User: A helix-borne lysine on this LOG family protein from a Planctomycetota bacterium meets a small binder through both its charge and its backbone.
The target sequence is MPRIVTVFGASSARPGSAEYGEALRLGRLLAEAGLSVCNGGYGGTMEASARGAREAGGHAIGITNALFDPHTANRYIDDERKAPDFHERLRRLLELGDAYICLRGSVGTLTEFSLAWTLLQTGALSPRPLICVGPAWRAVLNTYRAYLPVRPKDLALITLVDTVEDAVSVIRGTLPCPSAP
The starting 67-residue minibinder is GEWINVGDLSKKKQKKIKKFAKKDFDSDSDDAPVLIRYIGDNMFVVVSNFASKKQRKKVKDYLDSLR

Predicted structure:
Amino acid sequence: MPRIVTVFGASSARPGSAEYGEALRLGRLLAEAGLSVCNGGYGGTMEASARGAREAGGHAIGITNALFDPHTANRYIDDERKAPDFHERLRRLLELGDAYICLRGSVGTLTEFSLAWTLLQTGALSPRPLICVGPAWRAVLNTYRAYLPVRPKDLALITLVDTVEDAVSVIRGTLPCPSAP
Amino acid sequence: GEWINVGDLSKKKQKKIKKFAKKDFDSDSDDAPVLIRYIGDNMFVVVSNFASKKQRKKVKDYLDSLR
Repeated sequence: MPRIVTVFGASSARPGSAEYGEALRLGRLLAEAGLSVCNGGYGGTMEASARGAREAGGHAIGITNALFDPHTANRYIDDERKAPDFHERLRRLLELGDAYICLRGSVGTLTEFSLAWTLLQTGALSPRPLICVGPAWRAVLNTYRAYLPVRPKDLALITLVDTVEDAVSVIRGTLPCPSAP
Repeated sequence: GEWINVGDLSKKKQKKIKKFAKKDFDSDSDDAPVLIRYIGDNMFVVVSNFASKKQRKKVKDYLDSLR
């Protein structure tokens, strides 16, 4: 089975925006690296990363929320998995990913990031990359370090990179081609 | 953090790396900017993005000496 990368980011990014273009490029790069994209299946960066993956011949898994019906998954999801509620959807997004990439996002992205971070910190999930991309995340994490009682070992669990190219490079360096089952 | 793959080094060298991380960075403590982590059986040295330049250089120099 190919490795799965769960991608988080703003649901509000519009085609033509810098944020959408970044997510589109990320999806293409992940597919070109033989990695499947996983996300929440709706709009914005979820649509963009799924589109980039599919246009590059890869796969896109969308974990949607039955409570959002009749809101449908974007047309680039080729493997939709509908969760019964918000909490189960969040659990599945994190459980399925062999690595996580957080793009710039809002409250939903912060929720996903924070749970991934906690599950890695407590050992509830086995070690895997948790990657944050760009200067907004650097500023956020510096603020956490300055004002919150986060420990140096907690911060070490998060990988800060400047670009989506760097994010994929980290994943390729930590999750080599999977062995045959 | 920056994930440095050391799983391709001998088990003897991996044991030395674990000792180095514990001795020089207290890698098991809450304050450690350097961690030992495994993906499957493959060992990594994880250096916090917030580690000082001196700390990062010390890790990289040590690991380079083992290659």
How should I read the results for its mutants?

Expert: All structures and binding effects here are predicted by computation, and none is measured in a laboratory. Each mutant carries one swap in the binder and is compared with the reference, the best design up to that point.

User: The binder's loop residue D30 lies against target R151, forms salt bridges with R151 and K153, and shares a backbone hydrogen bond with K153. What does D30→I do?

Expert: It is predicted to weaken binding greatly, and no reliable bound arrangement emerges. Isoleucine cannot pair with those positive charges, which probably help anchor the loop.

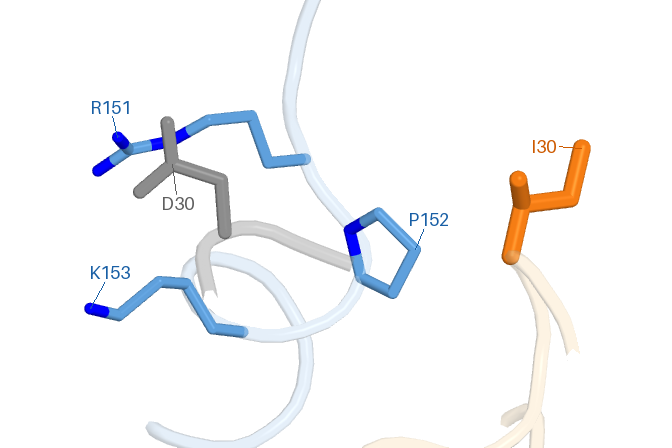
D30→I laid onto the earlier design's pose near R151, P152 and K153, with the old side chain gray, the new one orange and target residues blue. Throughout, dashed lines are the polar contacts of just the one model drawn; the text follows the consensus of the predictions, so the two can differ.

User: And D30→K, at the same salt bridges?

Expert: This swap is predicted to diminish binding. The lysine only grazes target P152, and the salt bridges and backbone bond are gone. Both mutants suggest that this basic patch wants an acidic partner.

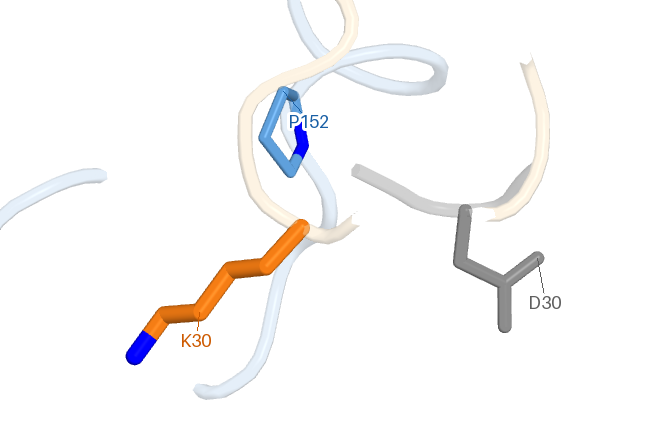
D30→K near P152, with the old binder laid onto the new pose.

User: Binder N49, in a loop, touches target L160 and hydrogen-bonds to its backbone. How does N49→V fare?

Expert: Valine is predicted to weaken binding sharply, leaving the binder's placement uncertain. Its side chain cannot form hydrogen bonds, a likely handicap beside an exposed strand backbone.

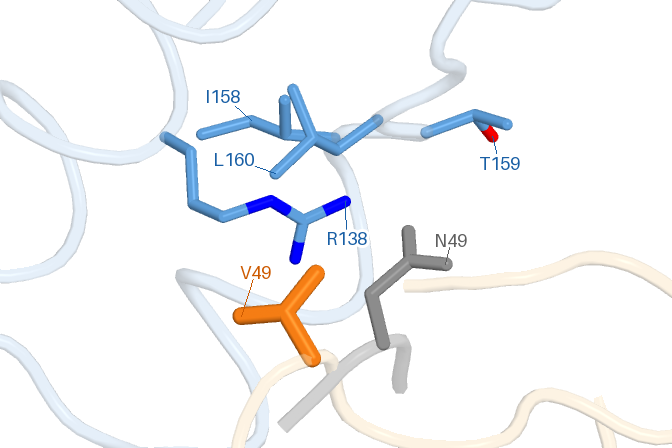
N49→V beside R138, I158, T159 and L160.

User: Next door, binder S48 rests against target A156. What about S48→L?

Expert: Binding is predicted to diminish steeply, with no trustworthy model of the complex. Leucine may be too bulky for the space serine occupies.

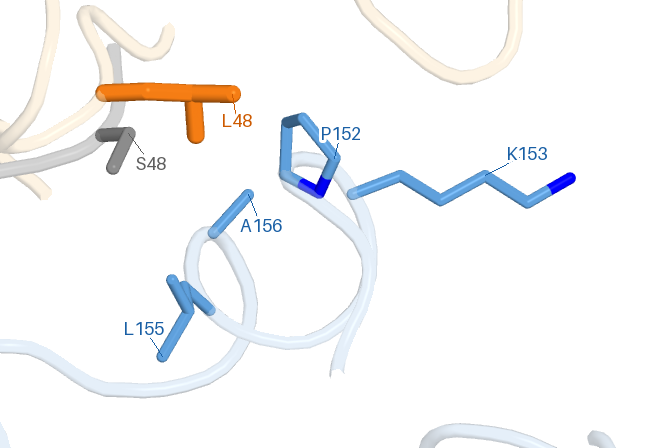
S48→L with P152, K153, L155 and A156.

User: In the same loop, F50 nestles among target L141, N142, R145, L155 and L160. What happens with F50→I?

Expert: The swap is predicted to weaken binding severely, and the binder finds no dependable position. Isoleucine is also hydrophobic, but its shorter, branched shape probably cannot fill the patch as a flat ring does.

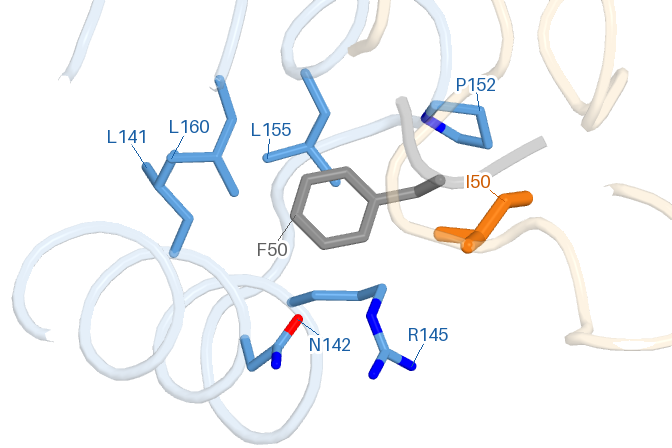
F50→I among L141, N142, R145, P152, L155 and L160.

User: W3, on the binder's first strand, lies against target R128 and T174. How about W3→F?

Expert: Phenylalanine is predicted to diminish binding greatly, with no convincing complex. It stays aromatic but lacks tryptophan's breadth and ring NH, either of which could matter.

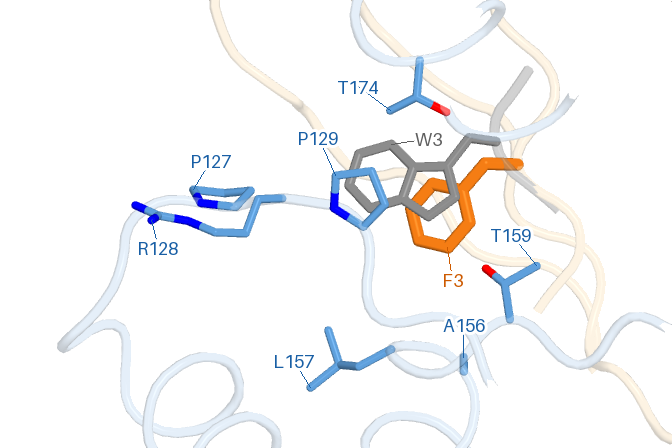
W3→F with P127, R128, P129, A156, L157, T159 and T174.

User: F44, on the binder's third strand, also contacts target T174. What does F44→I give?

Expert: Here binding is predicted to weaken markedly, and the docking becomes unreliable. The ring may be needed to reach T174 or to support the binder's own fold.

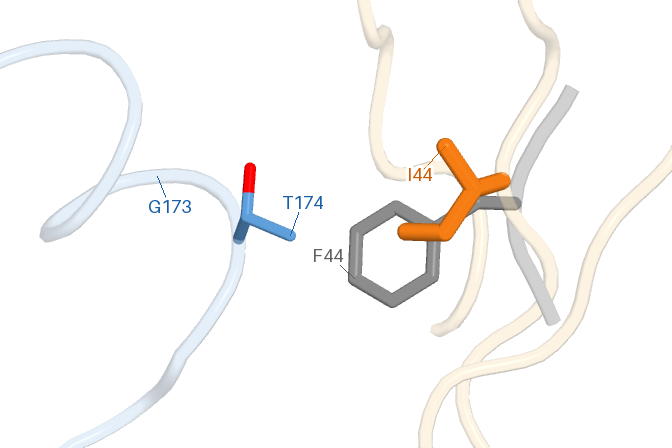
F44→I near G173 and T174.

User: Back at binder N49, with its hydrogen bond to target L160, what about N49→D?

Expert: This mutant is predicted to strengthen binding and becomes the reference. Aspartate keeps the bond to the L160 backbone, though its snug contact with that residue lapses in this model. A charged carboxylate may accept the hydrogen bond better than an amide.

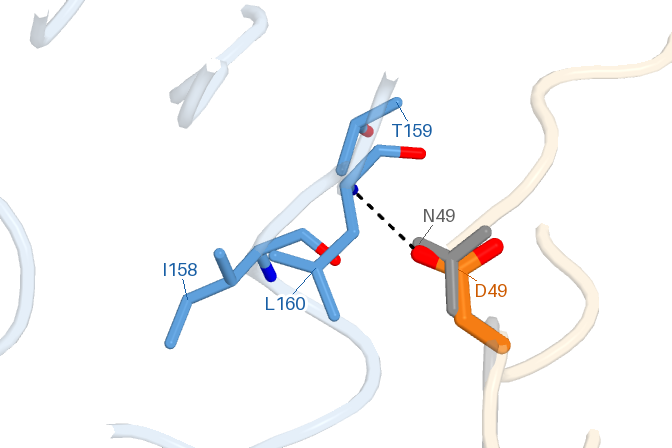
N49→D beside I158, T159 and L160.

User: R37, on the binder's second strand, leans on target P127. What follows from R37→Q?

Expert: Glutamine is predicted to boost binding, so it joins D49 in the reference. It still meets P127, while binder W3 gains target P129 and binder F50 picks up a contact with target N142 that had slipped away. Shedding a positive charge near target R128 may let the surfaces settle together.

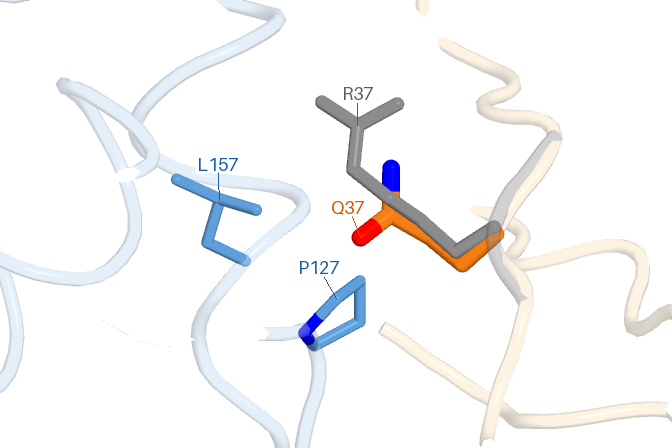
R37→Q with P127 and L157.

User: With binder F50 against target L141, N142, R145, L155 and L160, how does F50→Q do?

Expert: It is predicted to weaken binding drastically, and no clear binding mode remains. A polar amide is probably a poor match for those leucines.

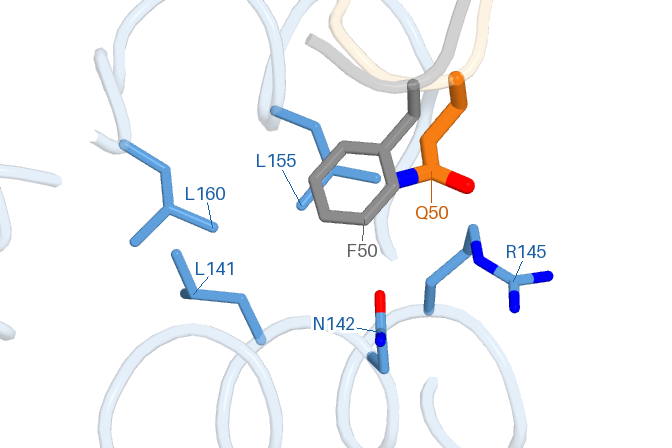
F50→Q among L141, N142, R145, L155 and L160.

User: And F50→D, in that same patch?

Expert: Aspartate is predicted to diminish binding greatly, again without a credible complex. Any attraction to target R145 seems unable to repay losing the ring and placing a charge among leucines.

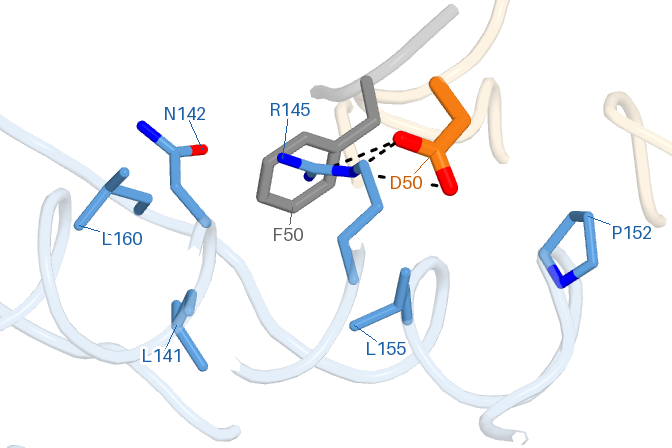
F50→D among L141, N142, R145, P152, L155 and L160.

User: The binder's loop residue P33 has no consistent contact with the target. What does P33→V change?

Expert: The swap is predicted to strengthen binding and is carried into the reference. Valine just brushes target P152, and binder F50 loses target N142. These contacts hardly explain the gain, though removing proline might relax the loop that meets target K153.

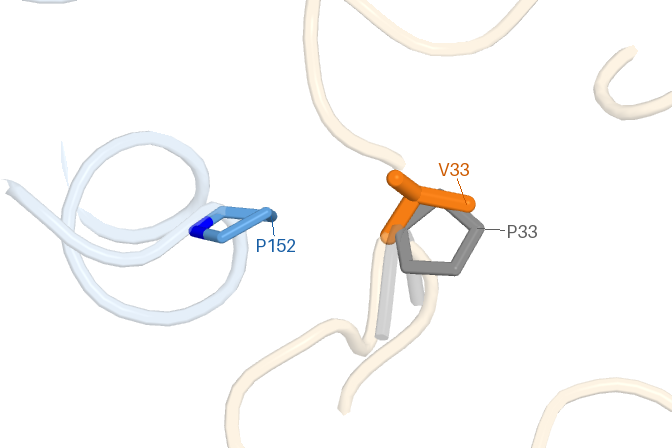
P33→V near P152.

User: Binder W3 now touches target R128, P129 and T174 and hydrogen-bonds to T159. What about W3→Q?

Expert: Binding is predicted to weaken. Glutamine trades those contacts for a hydrogen bond to T174, while binder I39 gains target P127 and binder L35 loses target L157. Taken with the phenylalanine mutant, this suggests that the site favors a broad ring that can also donate a hydrogen bond.

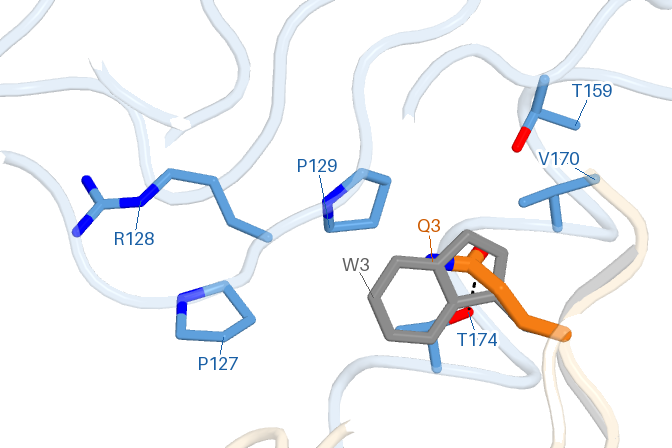
W3→Q with P127, R128, P129, T159, V170 and T174.

User: In the current reference, binder D49 both touches target L160 and bonds to its backbone. How does D49→V fare?

Expert: Valine is predicted to diminish binding. It stays against L160, but the hydrogen bond disappears, and binder F50 loses its own contact with L160. That bond plausibly helps hold the neighboring ring in place.

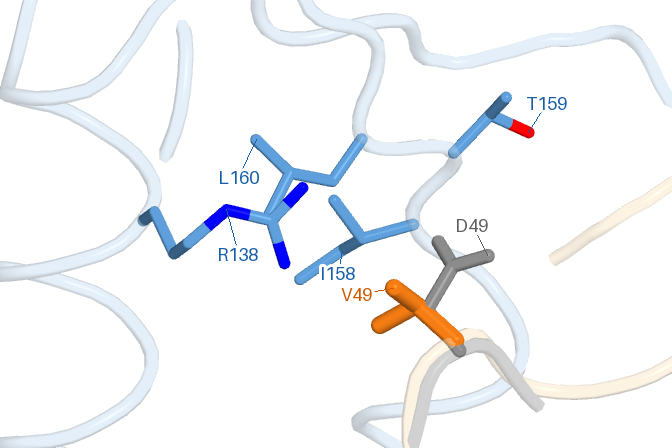
D49→V beside R138, I158, T159 and L160.

User: N5, on the binder's first strand, only skims target G173. What does N5→F do?

Expert: It is predicted to leave binding essentially unchanged, so the reference keeps N5. Phenylalanine also just skims G173, suggesting that this position lies at the rim of the interface.

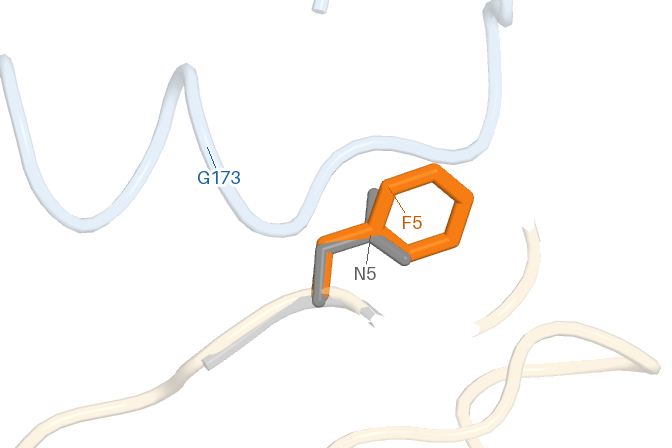
N5→F near G173.

User: The backbone of binder G1 hydrogen-bonds to the backbones of target A156 and I158, and also to T159. What about G1→L?

Expert: Leucine is predicted to weaken binding profoundly, and the binder's position becomes doubtful. A bulky side chain probably stops the chain's tip from approaching closely enough to form those bonds.

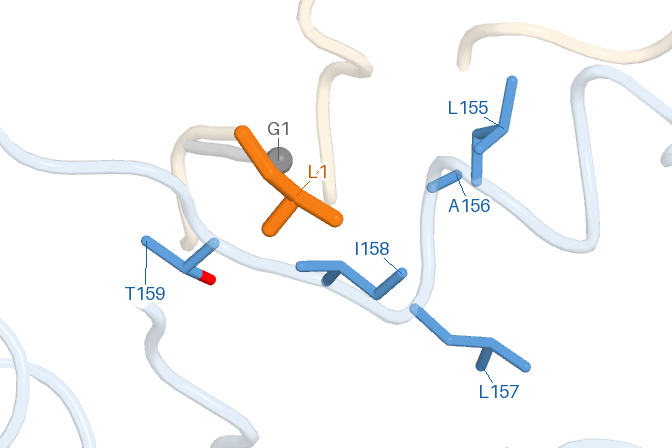
G1→L with L155, A156, L157, I158 and T159.

User: Binder F50 now sits against target L141, R145, L155 and L160. What happens with F50→M?

Expert: This swap is predicted to diminish binding greatly. Methionine touches R145, P152 and L155 but misses L141 and L160. Although binder V46 gains target A156, W3 loses target R128 and its bond to T159, and D30 loses its backbone bond to K153. A flexible chain apparently cannot replace the ring, and the disturbance seems to spread across the interface.

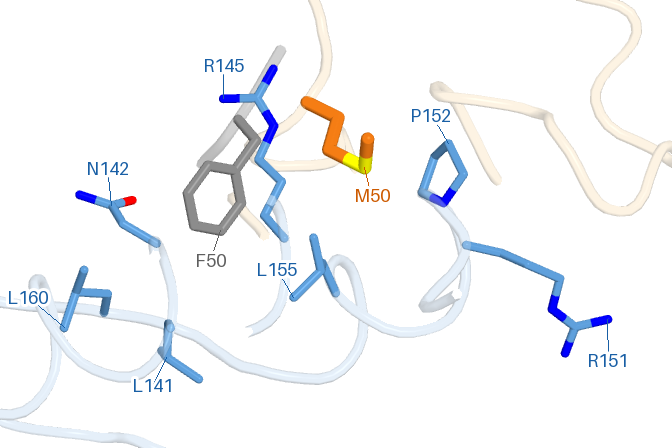
F50→M among L141, N142, R145, R151, P152, L155 and L160.

User: Which design comes out best overall, and what does this target want from a binder?

Expert: The best carries P33→V/R37→Q/N49→D. It is predicted to bind far more strongly than the starting design, with a confidently modelled interface.
Its sequence is GEWINVGDLSKKKQKKIKKFAKKDFDSDSDDAVVLIQYIGDNMFVVVSDFASKKQRKKVKDYLDSLR

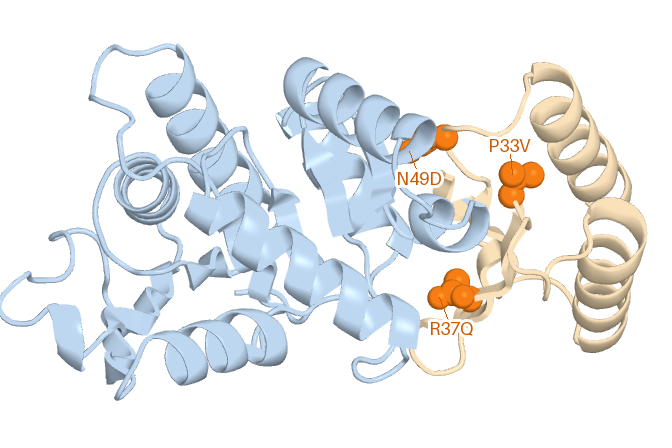
The whole final complex, with the target pale blue, the binder pale orange and the side chains that differ from the start as orange spheres.

The predictions favor aromatic rings at key binder positions: F50 in the target's patch of L141, R145, L155 and L160, W3 against R128, P129, T159 and T174, and F44 beside T174. They favor aspartate at binder position 30, facing target R151 and K153, and at 49, bonding to the backbone of target L160.

Small residues suit the close approaches, with binder G1 along target A156, I158 and T159, and binder S48 against A156. Glutamine is preferred to arginine at binder position 37, and valine to proline at 33, while position 5 accepts either asparagine or phenylalanine.

The predictions argue against replacing those rings, even with the other hydrophobic side chains tried. They also disfavor bulk at binder positions 1 and 48, a positive or hydrophobic residue at 30, and a side chain at 49 that cannot form a hydrogen bond.